A nanobody against the helices of prefoldin subunit 3

An arginine projected from the helical surface of prefoldin subunit 3 from Parachela, with a tyrosine one turn along and glutamates and leucines nearby. This was the target site for a 123-residue nanobody. All structures and binding effects described here were computed, not measured, and may be mistaken.

Target sequence: MNVGLAMLPSIDAEVEELVKICGPQGIRKSNPLNKEEMVEKIVTVNALNSVASAQETVALAWKDIEANVQMKRARIRSLLYHWEAVLRTVQELRKNSESERTVRYVIGHQMQARASVTPDGRVVLDIGANIYVDFSYDEAEERLRGALEMGEKSALKLLSCYEECKRNIVTSDINISQLHNYSVEMRATLMKTAS

Starting nanobody: QVQLVESGGGLVQAGGSLRLSCAASGRNLALFDMAWFRQAPGKEREFVAAVDWDGDTDYADSVKGRFTISRDNAKNTVFLQMNSLKPEDTAVYYCAANFFIRGLGRGREPRYWGQGTQVTVSS

This is the structural model for those sequences.
């Protein structure tokens, strides 16, 4: 019952890569600037522009990662939805003790699951890539539950990554706003001196 | 069945406010689209509000601007803040959940339901 399970190792690898990127040893984090530190360390227009440019660069990097994370969250959610639907269908087929029956289901992107009940109580599932595998009801149910468990773990990891992306983007936007306000103050001071 | 438990219902005067809570056990609600439905006596169950997995919200026209749906993933809880309540809001309110129920109450039936909480708004 490897329904979409051939994709799980690839999905796990992609998710683990994003977890590393979003983790402490990954992409540069945005830390809040405070007014006292900013005024003490940023004393020229050139220094201010350099810090602002760095903040914009960090924000753009996190936005790119956020887009990737959101795309993978959408994909895993679609898989979880369809795996749960197939599991429910397998459970219903088990309850119906017919000799043989073919049922069509939609799995993901216009894919269809064909399930047949045989005299020995087995189910044939299309696991993707046009591979059809014969399972007992117990085997099918066990593998689908395993896929759901692994997929839910991946979805929760992606959610954590998404929250980290938002935190860093918001922090960068706040820092940029504070630098803008400081720039106005600095310019006002320079205009007074020059006049 | 997945355990969704509503609370916060009760009797309130028109113009008043109530906050409903829906706590989940056994599953992480961060993975679900969440919704509130209601059923008044003698009427069909109707959609009230939804919040999807991205945090995007949707409301029935009859409650827009008065009701706010929100979620607290740390507490595994969904809320419905109901302000400016009217007697026609009187109903049993149900919490509902599903992985893919975008457009809730518009052709997709939630898989998981709570037992409901009574809200009564007096004139």

Numbering runs sequentially along each chain and follows no antibody scheme. The central arginine was the target's R77. In the starting model it paired with the binder's D33 in CDR1, while L31 lay against the target's E152, A155 and L156. In CDR2, W53 covered the target's R73 and R77, and in CDR3, F99 and F100 met its Y81. Each variant was made from the running best, initially this design.

Binding was evaluated for D54N with F100M, which together were predicted to help. In CDR2, D54 had formed a salt bridge with the target's R73. The neutral amide instead hydrogen-bonded to Q70 and R73, rested against Y162 and had a backbone hydrogen bond with K166. M100 gave up the phenylalanine's contact with Y81 and only grazed R77. The wider reach of N54 may explain the gain, but both changes were carried forward.

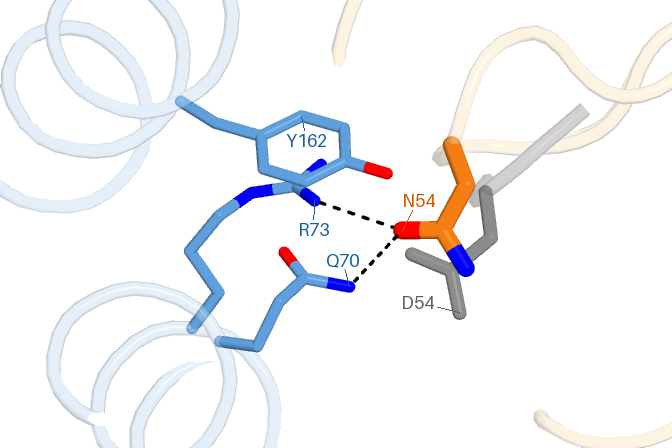
D54N beside the target's Q70, R73 and Y162, with the old side chain gray, the new one orange and target residues blue. Here and below, any dashes link polar atoms that lie close in one sampled model; the text follows the consensus of the predictions, so the two can differ.

With D33Q and I101L, predicted binding fell steeply, and the variant could not be placed reliably. D33 had balanced the charge of the target's R77, which glutamine cannot do, whereas I101 in CDR3 had only brushed it. Losing the salt bridge was the likelier cause, though the changes were not separated.

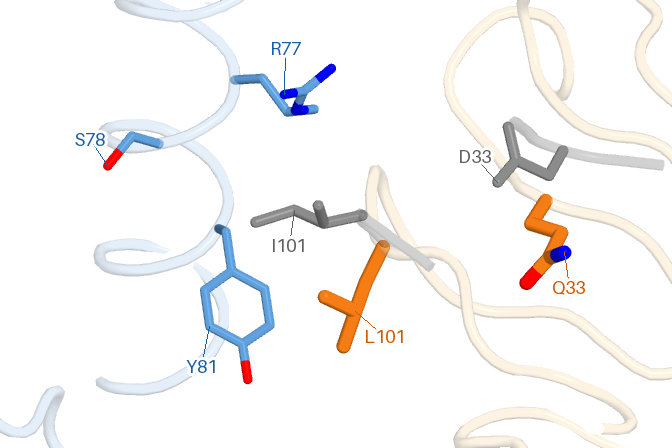
I101L and D33Q with the target's R77, S78 and Y81.

The L31F and W53F variant was modelled as a far worse binder than the running best. L31 had fitted against the target's E152, A155 and L156, and W53 had spanned R73, A74 and R77. No dependable pose emerged to show whether the bulkier residue at 31 or the smaller ring at 53 was responsible.

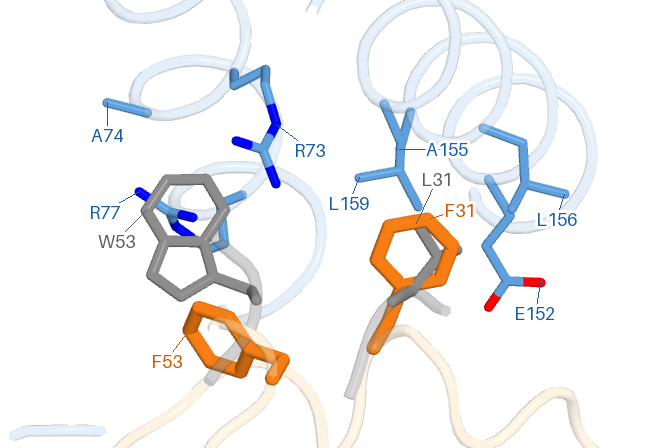
L31F and W53F with the target's R73, A74, R77, E152, A155, L156 and L159.

Combining L31Y, D33Y and F99W was predicted to hurt binding severely, leaving the pose uncertain. The changes put a large ring in the leucine's place, removed the acid facing the target's R77, and enlarged the ring lying on its L80 and Y81. Any of them could have contributed.

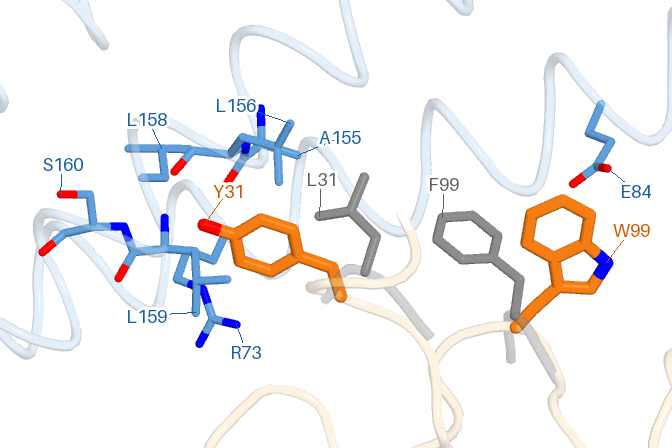
F99W and L31Y, with the variant laid onto the earlier pose, near the target's R73, E84, A155, L156 and L158 to S160.

With F99W alone, computed binding stayed put. Tryptophan kept the phenylalanine's contacts with the target's L80 and Y81, adding a hydrogen bond to E84 and a backbone one with R77. These brought no clear benefit, and the change was not kept. Its tolerance pointed to the CDR1 changes as the source of the preceding loss.

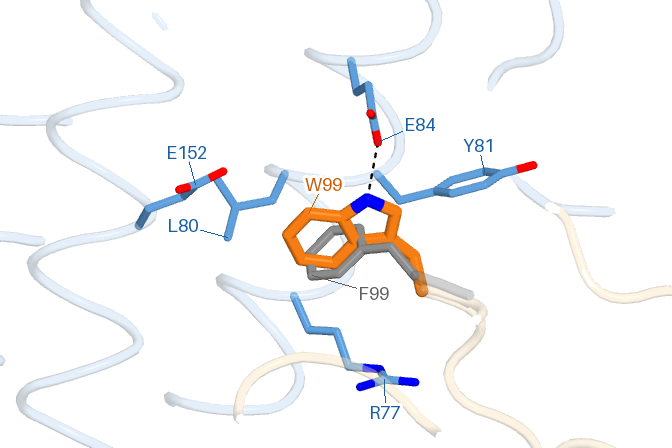
F99W with the target's R77, L80, Y81, E84 and E152.

The L31F, F99Q and R111K variant was expected to bind far more weakly than the running best, and had no trustworthy pose. Glutamine removed the ring from the target's L80 and Y81, while lysine at 111 in CDR3 preserved a positive charge that had sat near its R88. Every variant with an aromatic residue at 31 had now fared badly, though always alongside other changes.

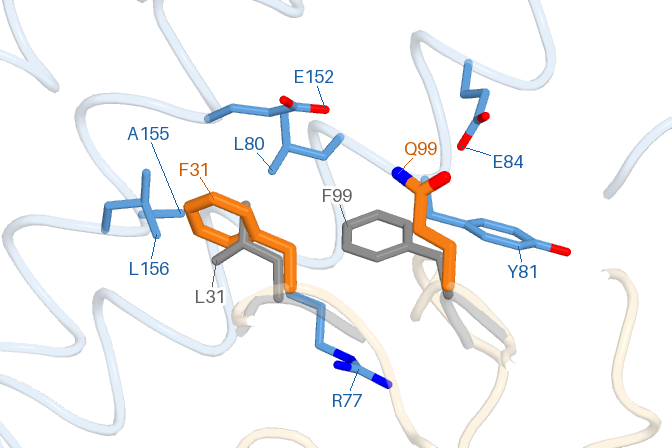
F99Q and L31F, with the variant laid onto the earlier pose, near the target's R77, L80, Y81, E84, E152, A155 and L156.

Binding was evaluated for W53E, F99W and R111W, which jointly were predicted to improve it. Where W53 had lain across the target's R73 and R77, glutamate formed salt bridges with both. W111 replaced the like-charge pairing at R88 with a broad ring against Y81, A85 and R88, and W99 again hydrogen-bonded to E84. Since F99W alone had been neutral, better charge matching at 53 or 111 was a plausible explanation. All three changes were kept.

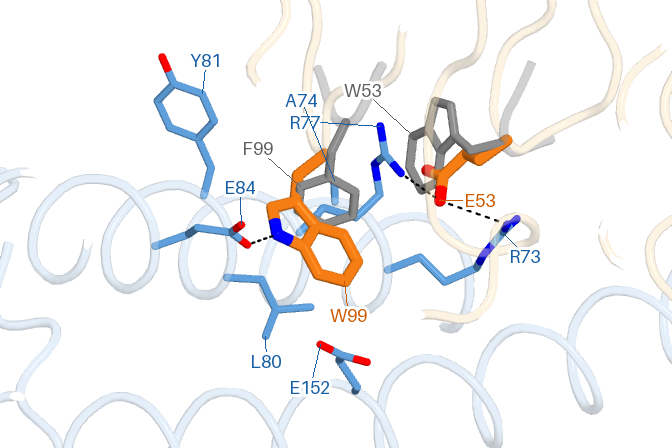
F99W and W53E with the target's R73, A74, R77, L80, Y81, E84 and E152.

Under F32Y, N54D and W99F, modelled binding dropped sharply. D54 regained its salt bridge with the target's R73 but lost Q70 and Y162, and F99 lacked the tryptophan's hydrogen bonds. Residue 32 in CDR1 merely shifted its faint contact from R77 to E152, while neighboring L31 lost a backbone hydrogen bond with R77. The loss could not be assigned to one change.

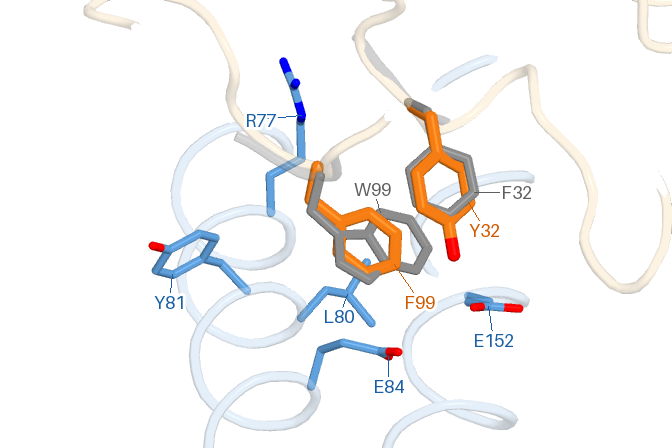
W99F and F32Y with the target's R77, L80, Y81, E84 and E152.

The N54M, W99Y and W111D variant was predicted to bind about as well as the running best, which stayed in place. Methionine lost the amide's hydrogen bonds but lay against the target's R73 and Y162. Tyrosine covered the same surface as W99, hydrogen-bonding to E152 instead of E84. D111 made no lasting contact, and the remaining contacts did not explain why losing that ring cost so little.

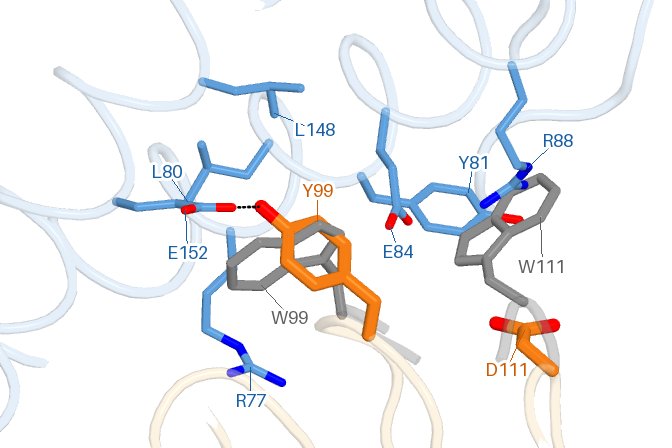
W99Y and W111D with the target's R77, L80, Y81, E84, R88, L148 and E152.

L31M on its own was computed to hurt binding. Methionine still touched the target's A155 and L156 and reached L159, but the contact with E152 and the backbone hydrogen bond with R77 disappeared. This suggested that the site suited leucine's compact, branched shape, and that hydrophobicity alone was insufficient.

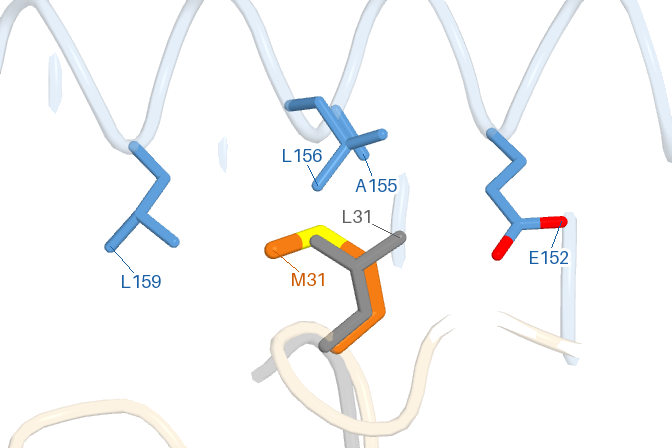
L31M with the target's E152, A155, L156 and L159.

With N28F and W111D, predicted binding went down a long way, and no reliable pose was found. N28 in CDR1 had only skimmed the target's L156, whereas W111 had covered Y81, A85 and R88. Because D111 had been tolerated in other company, suspicion fell on the bulky F28 or on the combination.

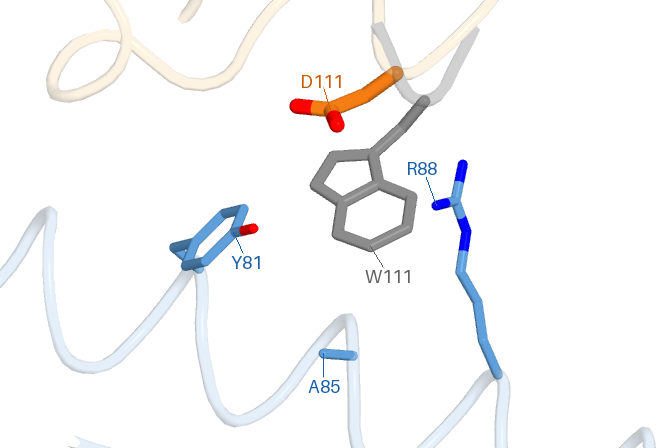
W111D with the target's Y81, A85 and R88.

The M100F variant was modelled as a better binder than the running best, and replaced it. Methionine had by now settled against the target's S78 and Y81. The restored phenylalanine touched both and R77 as well, although W99 lost some packing. A flat ring probably suited the space between arginine and tyrosine, which also hinted that D54N had supplied the first gain.

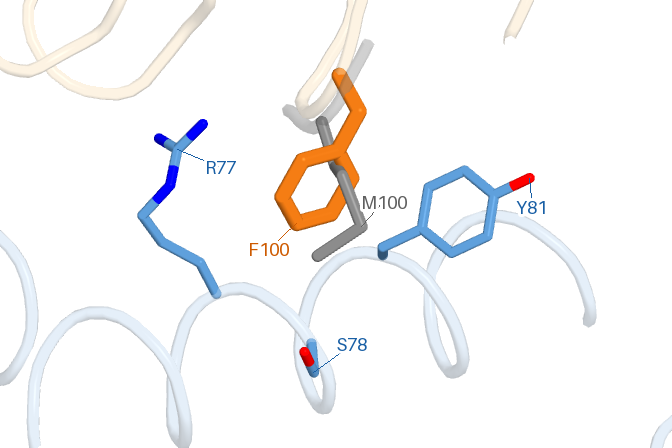
M100F with the target's R77, S78 and Y81.

Together, F100Y, W111E and Y112Q were predicted to weaken binding greatly. The pose shifted, and Y100 retained only the target's Y81, losing R77 and S78. E111 and Q112 held no stable contacts where the rings had covered Y81, E84, A85 and R88, and the hydrogen bonds to E84 from Y112 and W99 vanished. Stripping adjacent aromatic residues from CDR3 may have unseated the loop, though the new hydroxyl at 100 could also have mattered.

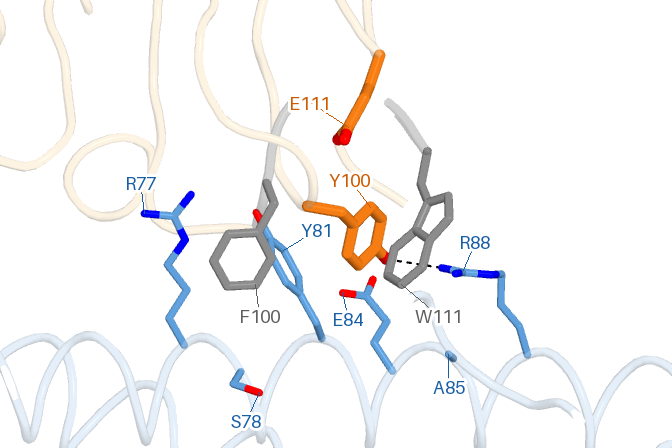
F100Y and W111E with the target's R77, S78, Y81, E84, A85 and R88.

With N98D, expected binding held level, and the change was dropped. Both amide and acid at this CDR3 position only brushed the target's Y81, so the new charge apparently had little to act on.

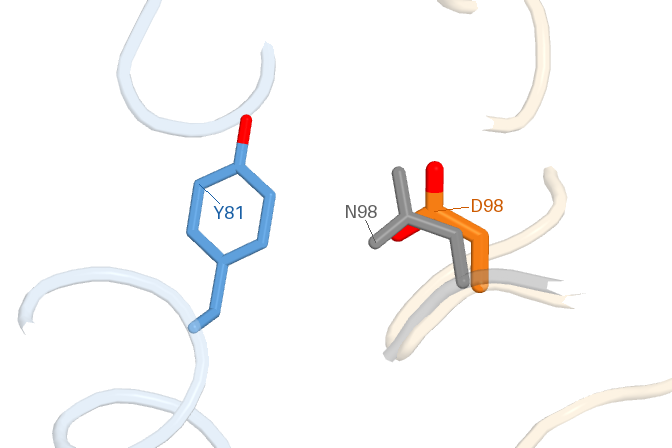
N98D with the target's Y81.

The R108E variant was predicted to be about as good a binder as the running best, and was not adopted. R108 in CDR3 had leaned on the target's Y81, while glutamate made no persistent contact, suggesting that this interaction was dispensable.

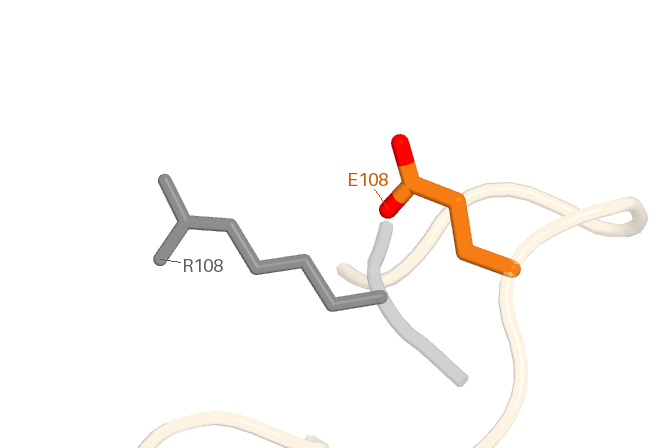
R108E, with the old binder laid onto the new pose and no target residue close enough to be drawn.

The best design overall was therefore the M100F variant, which differed from the start by W53E, D54N, F99W and R111W. Its interface was modelled with confidence, and it was predicted to bind far better than the starting nanobody.

Final nanobody: QVQLVESGGGLVQAGGSLRLSCAASGRNLALFDMAWFRQAPGKEREFVAAVDENGDTDYADSVKGRFTISRDNAKNTVFLQMNSLKPEDTAVYYCAANWFIRGLGRGREPWYWGQGTQVTVSS

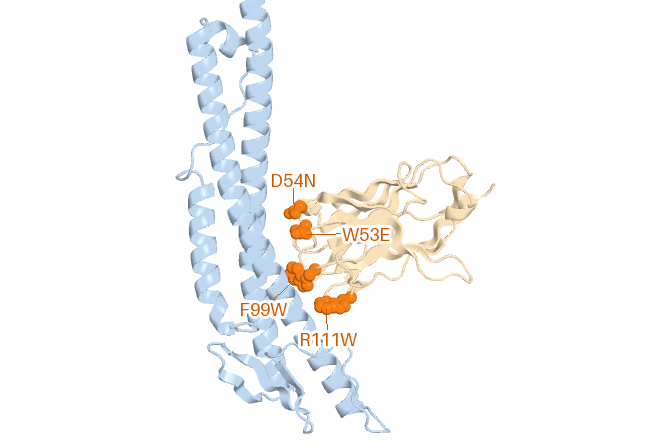
The final complex, with the target pale blue, the binder pale orange and side chains that differ from the start as orange spheres.

The predictions favored acids at binder positions 33 and 53 facing the target's R77, and a neutral side chain at 54 that reached Y162, whether asparagine or methionine. They favored leucine at 31 against E152, A155 and L156, and phenylalanine at 100 against R77, S78 and Y81, the preferences best supported by single changes. Position 99 accepted several aromatic residues over the target's L80 and Y81. W111 and Y112 covered its E84 to R88 stretch, although W111 was not always needed, and positions 98 and 108 tolerated acids without benefit. The predictions disfavored methionine at 31 and, on the weaker evidence of combined changes, rings at 28 or 31, loss of the acid at 33, and removal of the rings at 111 and 112 together.